How does a binder get hold of a surface that mixes oily side chains, exposed loop backbone and charged groups? That was the problem posed to a nanobody by this site on the cell division protein ZapD. Every structure and outcome here was predicted by computation, and none was measured in the laboratory.

The target sequence: MLLYEFPLNETLRTLLRLEHLFGRLGQLAARDTPLDHHFALTTLFEVVEVGARSDLKSDLMKELERHKAQFNSYRGNPAVSEAALDDLIQRLDRAFQALHQMQGKPGAVLASNEMLNGLRSRIAIPGGTCEFDLPAYHAWQQQPCAVRQPQLMSWMDSVAPVAQAVDLLLSLLRKNGVPQMVAAQAGQYQQSLNAARAHQLLRLRIAPELGLIPEISGHRLMVSIRLLRESEGRLKPCRDDASFELCLCA

The starting nanobody: EVQLVESGGGVVQPGRSLRLSCAASGFTFSDYLMHWVRQAPGKGLEWIGNINQVGIILYNPSLKSLVTISRDDSTNTLYLQMNSLRAEDTAIYYCARSSRPYTPDSIRLGDIDYWGKGTLVTVSS

Predicted complex (target, then binder):
Amino acid sequence: MLLYEFPLNETLRTLLRLEHLFGRLGQLAARDTPLDHHFALTTLFEVVEVGARSDLKSDLMKELERHKAQFNSYRGNPAVSEAALDDLIQRLDRAFQALHQMQGKPGAVLASNEMLNGLRSRIAIPGGTCEFDLPAYHAWQQQPCAVRQPQLMSWMDSVAPVAQAVDLLLSLLRKNGVPQMVAAQAGQYQQSLNAARAHQLLRLRIAPELGLIPEISGHRLMVSIRLLRESEGRLKPCRDDASFELCLCA
Amino acid sequence: EVQLVESGGGVVQPGRSLRLSCAASGFTFSDYLMHWVRQAPGKGLEWIGNINQVGIILYNPSLKSLVTISRDDSTNTLYLQMNSLRAEDTAIYYCARSSRPYTPDSIRLGDIDYWGKGTLVTVSS
Repeated sequence: MLLYEFPLNETLRTLLRLEHLFGRLGQLAARDTPLDHHFALTTLFEVVEVGARSDLKSDLMKELERHKAQFNSYRGNPAVSEAALDDLIQRLDRAFQALHQMQGKPGAVLASNEMLNGLRSRIAIPGGTCEFDLPAYHAWQQQPCAVRQPQLMSWMDSVAPVAQAVDLLLSLLRKNGVPQMVAAQAGQYQQSLNAARAHQLLRLRIAPELGLIPEISGHRLMVSIRLLRESEGRLKPCRDDASFELCLCA
Repeated sequence: EVQLVESGGGVVQPGRSLRLSCAASGFTFSDYLMHWVRQAPGKGLEWIGNINQVGIILYNPSLKSLVTISRDDSTNTLYLQMNSLRAEDTAIYYCARSSRPYTPDSIRLGDIDYWGKGTLVTVSS
């Protein structure tokens, strides 16, 4: 089964993009070449950019408190395991406190590093990071991996509270929905959403052997899925009926 | 195809502890709420408890002090730990899957779509 995810609001769109960037950052930072670490740094700058252009810290803290309030509403039910509930709430509190204690916007401390500032200002220029433009950066790239990796990890710590919060929030959200098998009629599927539930994420699983690509659109009141098939380098609407698993997460 | 296979049953002396396992396959285990249900000889089904996708656990209040439910999504396994076993705990123990969203005020056995074959636990001296 191939998994496709679609954000139903702008906060979730940002969380999914950050998850993508943090995943790339972690993989590249764990490798050992200067080229891998170059792109780890470009990815770190993308994370900083996202944090600078949104009220991200406030949005993440608000979402953590929303989940905490939801879980606290289960208290007092004699069937509920209080120990399991306390553990979940403690994880939310730790993520909240890490964000709260973070100074300024995500990665703000990096602005005091002259080498990183030089690199960041030139990333968008084609060929702009050559040694003749950035000799200090070139010197850093030539150091052993054993020297570069601890420094890179230290710089990544400046965004770690965001990474932890994004991971926890997406984990909880992805598990807060009911998977249902649905059928597209002539390649089309639509579903009205309950405005009271405030669905945030659509998850779609489809068999890869079908050769179908879902085009997903949606907002708080409706989701629409159009199945496409690649033919001669073009994506064309599929006219056939097909089934897939749909999960709407709130 | 969905499969639920219980194991760990057998004959056990009163006062002992026993851990049952349920191996799940044919579905994304981490997406589903899972139940333990038992049936004593000549009796109806008795719900033991459930654990949802995020780890919130509900227990039958009459069994809450005697049992612990856990899950390991990395191994697709549901667990039931039973302590201080008594003769009345003799039953067939079933693992069951539900796809309904979990709420603490809702115990909905009618939403179970797949049952395991069960494992027999006999508590006798």

Residues are numbered sequentially along each chain, without an antibody numbering scheme. At the start, the binder's CDR2 loop lay against ZapD's helical Phe71, Tyr74 and Leu88 and along its loop from Ala79 to Ser81. CDR1 faced the target's Pro179, Arg203 and Arg205, while CDR3 reached its Tyr74, Asn77 and Val178.

## Mutant 1

With leucine in place of both Asp31 in CDR1 and Ile56 in CDR2, the predicted verdict was beneficial. Asp31 had formed salt bridges with the target's Arg203 and Arg205, but sat near its like-charged Glu245. Leu31 shed both attraction and repulsion, and only brushed the surface. Position 56 kept the target's Tyr74 and Leu88 and exchanged Phe71 for Leu85. Either mutation could have been responsible, and both entered the parent sequence, the best design so far.

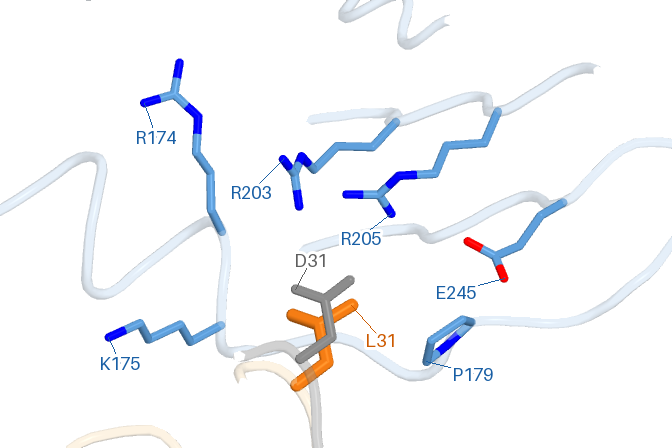
Leucine (orange) in place of Asp31 (gray), with target residues in blue, including Pro179, Arg203, Arg205 and Glu245. Here and below, any dashes link polar atoms that lie close in one sampled model; the description keeps to bonds found in a majority of the models.

## Mutant 2

The computed effect of isoleucine in place of Leu56, judged against the parent sequence, was a large reduction in binding. Leucine had rested against the target's Tyr74, Leu85 and Leu88, whereas this mutant could not be placed reliably. The two side chains are isomers, so the patch probably cared about where the chain branched. Leu56 stayed.

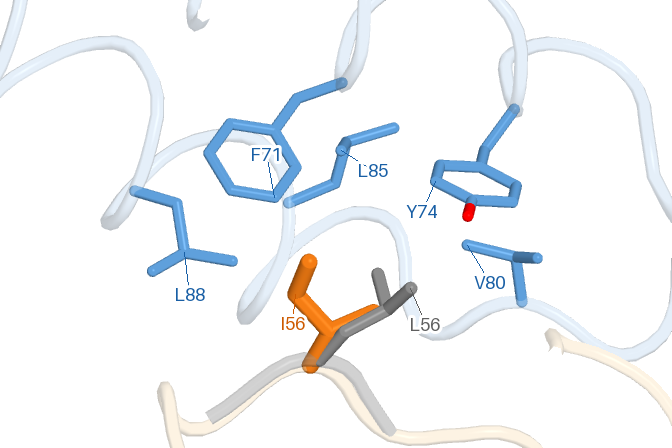
Isoleucine in place of Leu56, overlaid on the parent pose near the target's Phe71, Tyr74, Leu85 and Leu88.

## Mutant 3

Tryptophan in place of Tyr59 in CDR2 was estimated to diminish binding, and was dropped. Tyr59 had touched the target's Ser81 and shared a backbone hydrogen bond with its Ala79. Tryptophan offers the same backbone, so its larger ring may have fitted poorly, though the pose was too uncertain to tell.

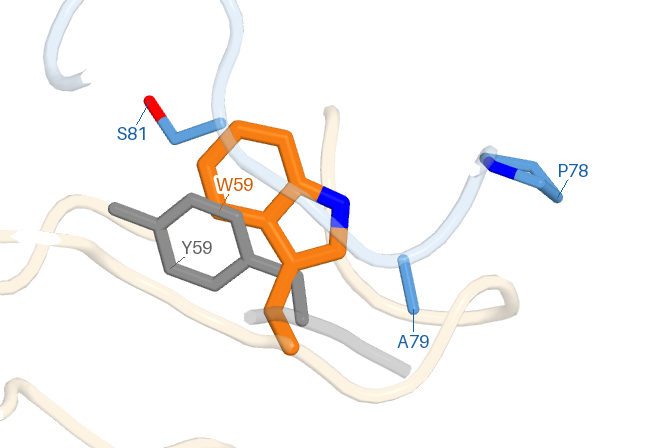
Tryptophan in place of Tyr59, beside the target's Pro78, Ala79 and Ser81.

## Mutant 4

When glutamine was put in place of Ser30 in CDR1, predicted binding went down sharply. Serine had only grazed the target's Lys175, and the mutant had no dependable pose, so the contacts did not explain the loss. The parent sequence kept serine.

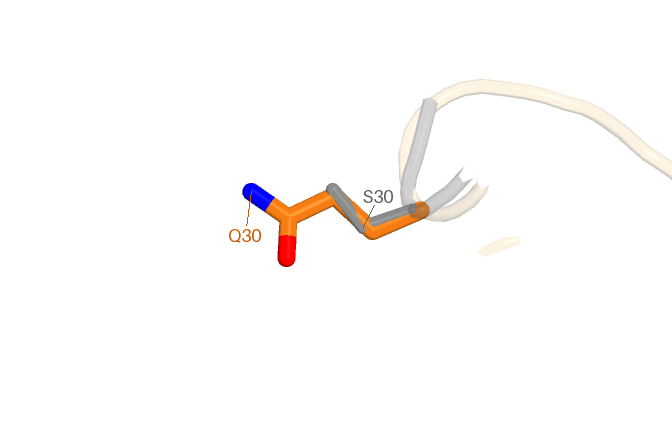
Glutamine in place of Ser30, overlaid on the parent pose, with no target residue near enough to draw.

## Mutant 5

With glycine in place of Leu58 in CDR2, modelled recognition of the target was far poorer. Leucine had covered the target's Ala79 and Val80, and without it no convincing complex emerged. Removing the side chain probably cost that packing and may have loosened the backbone too. The mutation was set aside.

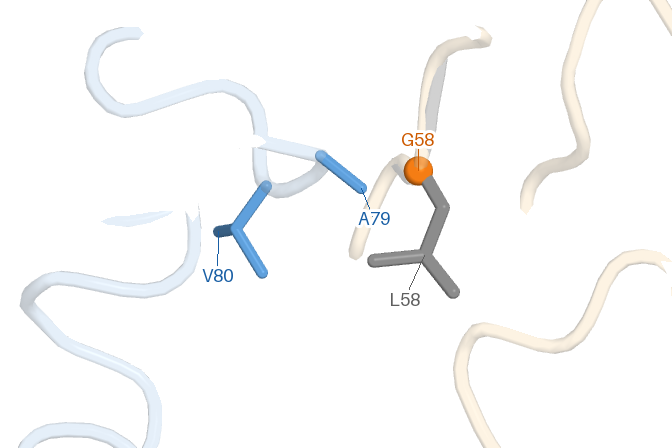
Glycine in place of Leu58, overlaid on the parent pose beside the target's Ala79 and Val80.

## Mutant 6

Valine in place of Arg100 in CDR3 was judged beneficial in the prediction. Arginine had made no lasting contact, and valine merely skimmed the target's Val178, so direct packing explained little. Shedding a positive charge may have helped at a site bearing lysine and arginines. Val100 joined the parent sequence.

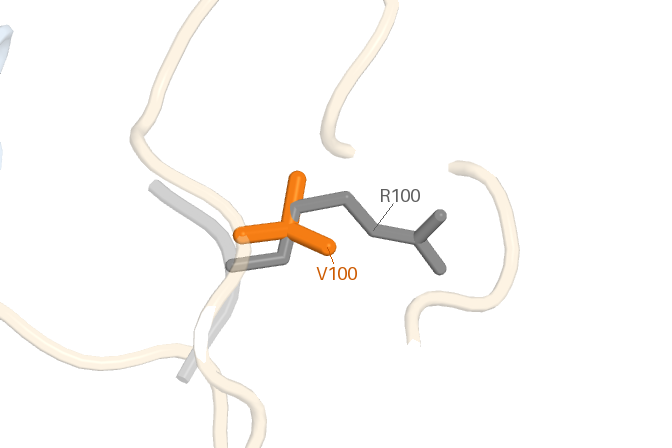
Valine in place of Arg100, with no target residue near enough to draw.

## Mutant 7

The effect of aspartate in place of Val54 in CDR2, with arginine in place of Ile107 in CDR3, was a steep reduction in predicted binding. Val54 had nestled against the target's Phe71, Leu172 and Lys175, while Ile107 had no regular partner. The mutant gave no trustworthy pose and was discarded. Burying a carboxylate in a largely oily patch was a plausible cause, but the arginine could have contributed.

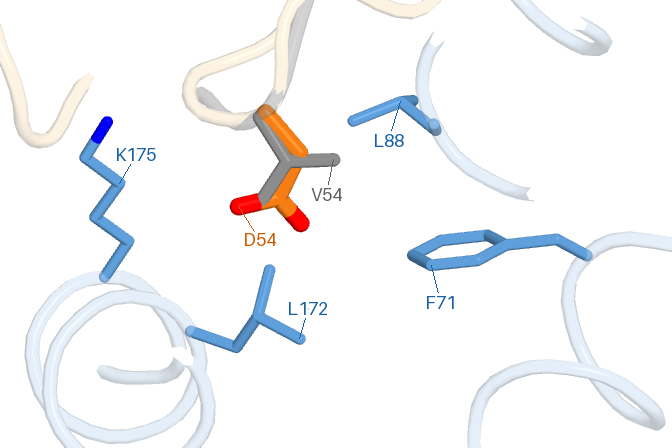
Aspartate in place of Val54, overlaid on the parent pose among the target's Phe71, Leu88, Leu172 and Lys175.

## Mutant 8

Our model estimated that phenylalanine in place of Tyr32 in CDR1, with isoleucine in place of Leu58, diminished binding. Position 32 lost its hold on the target's Pro179, and position 58 kept the target's Ala79 but lost Val80. Either loss of packing might have mattered, and neither mutation was kept.

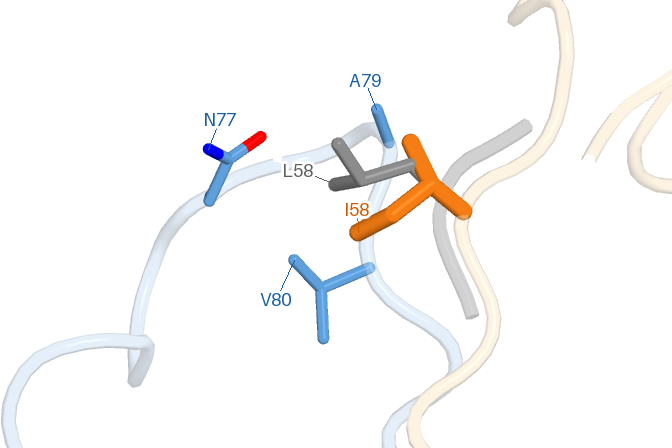
Isoleucine in place of Leu58, beside the target's Asn77, Ala79 and Val80.

## Mutant 9

When the binder took glutamate in place of Leu31 and leucine in place of Tyr59, expected binding fell a long way. Glu31 still touched the target's Pro179 and added salt bridges to Arg203 and Arg205, but also approached Glu245. Leu59 preserved the backbone bond to the target's Ala79 and lost Ser81. Elsewhere, the binder's Pro61 met the target's Pro78, and the binder's Tyr102 left the target's Asn176. The new contacts apparently did not repay the costs, and the parent sequence stood.

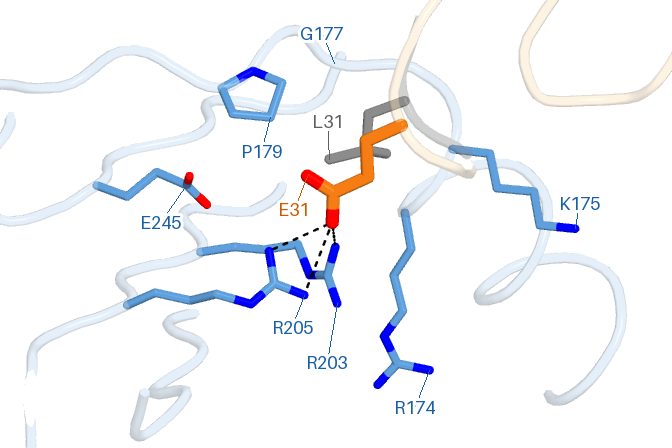
Glutamate in place of Leu31, near the target's Pro179, Arg203, Arg205 and Glu245.

## Mutant 10

With isoleucine in place of Leu56 and asparagine in place of Ile107, predicted recognition was much poorer. Ile56 traded the target's Leu85 for Phe71, while position 107 made no stable contact in either form. Given mutant 2, isoleucine alone could have accounted for the loss. Both mutations were left behind.

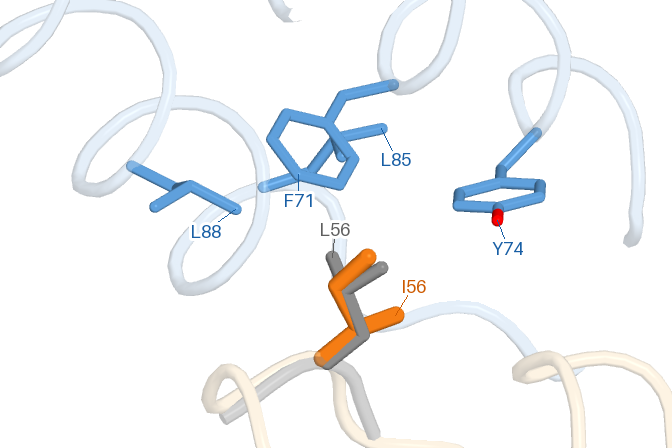
Isoleucine in place of Leu56, among the target's Phe71, Tyr74, Leu85 and Leu88.

## Mutant 11

For aspartate in place of Leu31 and alanine in place of Leu58, the computed verdict was strongly detrimental. Asp31 left the target's Pro179 and paired with Lys175, Arg203 and Arg205, again near Glu245. Ala58 reached only the target's Ala79, although the binder's Pro104 now touched the target's Val80. The target's Lys175 gained a hydrogen bond from the binder's Ser30 but lost its salt bridge to the binder's Asp73, and Tyr102 in CDR3 again left the target's Asn176. Charge pairing seemed a poor substitute for packing, and the mutant was dropped.

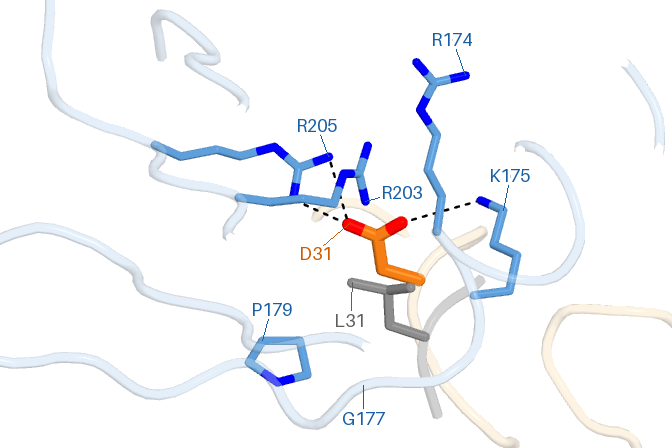
Aspartate in place of Leu31, near the target's Lys175, Pro179, Arg203 and Arg205.

## Mutant 12

The modelled effect of serine in place of Tyr102 and methionine in place of Ile107, both in CDR3, was a reduction in binding. Tyrosine had leaned on the target's Lys175 and Asn176, and the short serine held neither. Position 107 remained unengaged, making the missing ring the likelier cause. The parent sequence was unchanged.

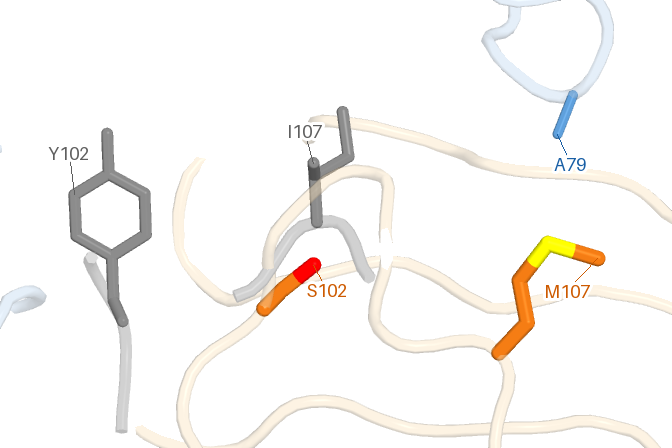
Serine in place of Tyr102 and methionine in place of Ile107, with the old binder overlaid on the new pose and the target's Ala79 drawn.

## Mutant 13

Aspartate in place of Leu58, with phenylalanine in place of Tyr102, was estimated to diminish binding greatly. One mutation put a charge where leucine had met the target's Ala79 and Val80; the other removed a hydroxyl from the ring beside its Lys175 and Asn176. With no credible pose, their shares remained unknown, and neither was retained.

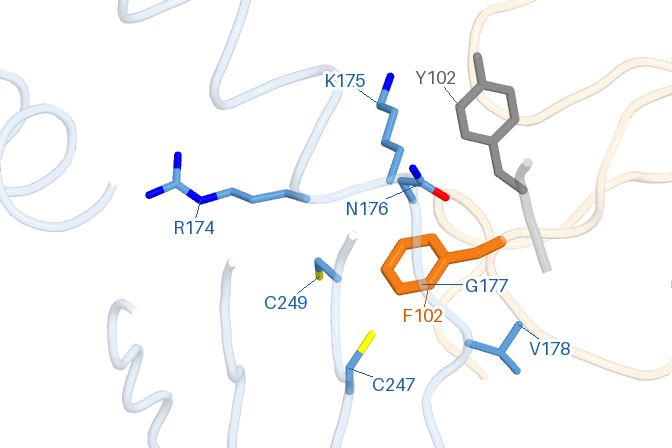
Phenylalanine in place of Tyr102, overlaid on the parent pose near the target's Arg174, Lys175 and Asn176.

## Mutant 14

When CDR2 received glutamate in place of Gln53 and asparagine in place of Ile57, predicted binding dropped steeply. Gln53 had lain against the target's Lys175, while Ile57 had covered its Ser81 and Ala84 and bonded to the Ser81 backbone. A glutamate near lysine might look attractive, but the complex became uncertain, perhaps through the loss of isoleucine's nonpolar surface. The pair was set aside.

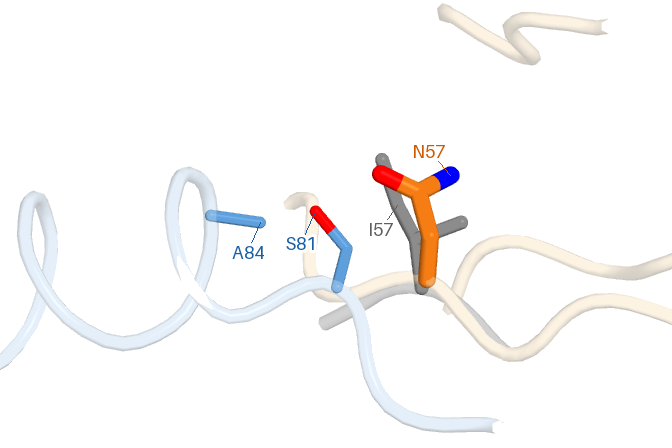
Asparagine in place of Ile57, overlaid on the parent pose beside the target's Ser81 and Ala84.

## Mutant 15

With phenylalanine in place of Leu58 and valine in place of Pro104 in CDR3, modelled recognition was far better. Phe58 kept the target's Ala79 and Val80 and also reached Tyr74, which Pro104 had only grazed; Val104 made no lasting contact. The binder's Tyr102 gained packing on the target's Leu172 and hydrogen bonds to that residue's backbone and to Asn176, while the binder's Asp73 lost its salt bridge. The aromatic ring may have filled the site better, or replacing proline may have let CDR3 settle. Both mutations entered the parent sequence.

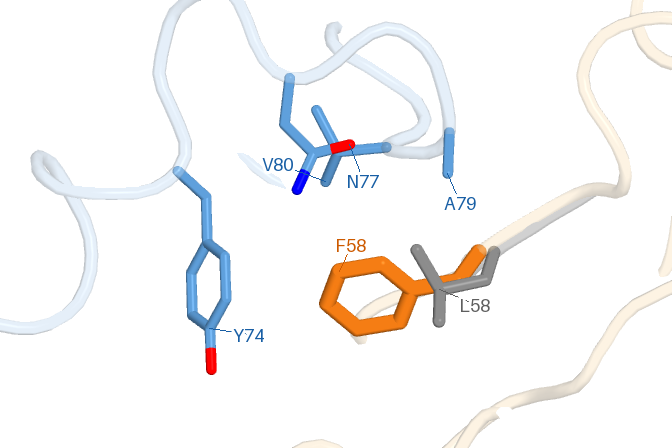
Phenylalanine in place of Leu58, beside the target's Tyr74, Asn77, Ala79 and Val80.

## Mutant 16

Lysine in place of Ile57 was computed to be strongly detrimental, and was rejected. Isoleucine had lain across the target's Ser81 and Ala84, whereas the mutant had no well-defined placement. A flexible, charged side chain probably suited that spot poorly, in keeping with the asparagine in mutant 14.

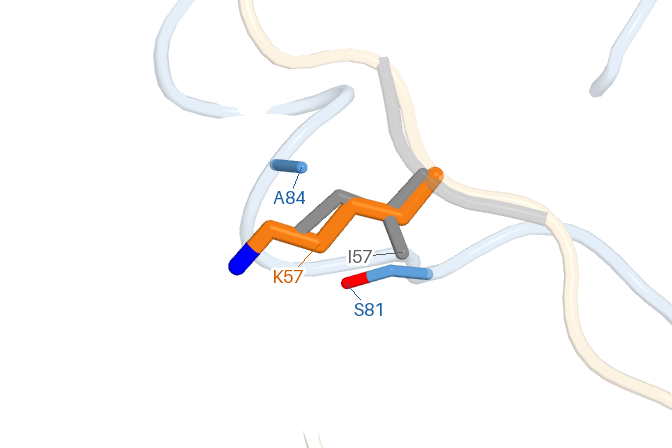
Lysine in place of Ile57, overlaid on the parent pose beside the target's Ser81 and Ala84.

## What the predictions favored

Mutant 15 was the best design overall, with far better predicted binding than the start. It differed from the start by Leu31, Leu56, Phe58, Val100 and Val104.

Its sequence: EVQLVESGGGVVQPGRSLRLSCAASGFTFSLYLMHWVRQAPGKGLEWIGNINQVGLIFYNPSLKSLVTISRDDSTNTLYLQMNSLRAEDTAIYYCARSSVPYTVDSIRLGDIDYWGKGTLVTVSS

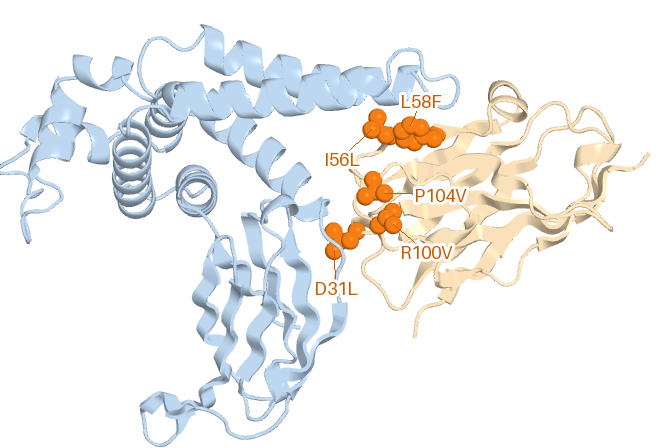
The final complex, with the target pale blue, the binder pale orange and side chains that differ from the start as orange spheres.

So what did ZapD want? The predictions favored a nonpolar, closely fitted CDR2. The binder's Val54 and Leu56 sat on the helical patch, with leucine clearly preferred to isoleucine at 56, and Phe58 spanned the target's Tyr74, Ala79 and Val80. On either side of that ring, the binder's Ile57 and Tyr59 paired their backbones with the target's loop.

Around this core, the favored binder placed Leu31 and Tyr32 on the target's Pro179, and used Tyr102 and Thr103 to hydrogen-bond with its Asn176. Valine was preferred to arginine at binder position 100, and serine to glutamine at 30.

The predictions argued against glycine at binder position 58, lysine at 57 and tryptophan at 59. Acidic residues at 31, 54 or 58 also fared badly, though only in paired mutations. Even beside ZapD's arginines, the designs that offered extra salt bridges ranked below those that kept their nonpolar packing.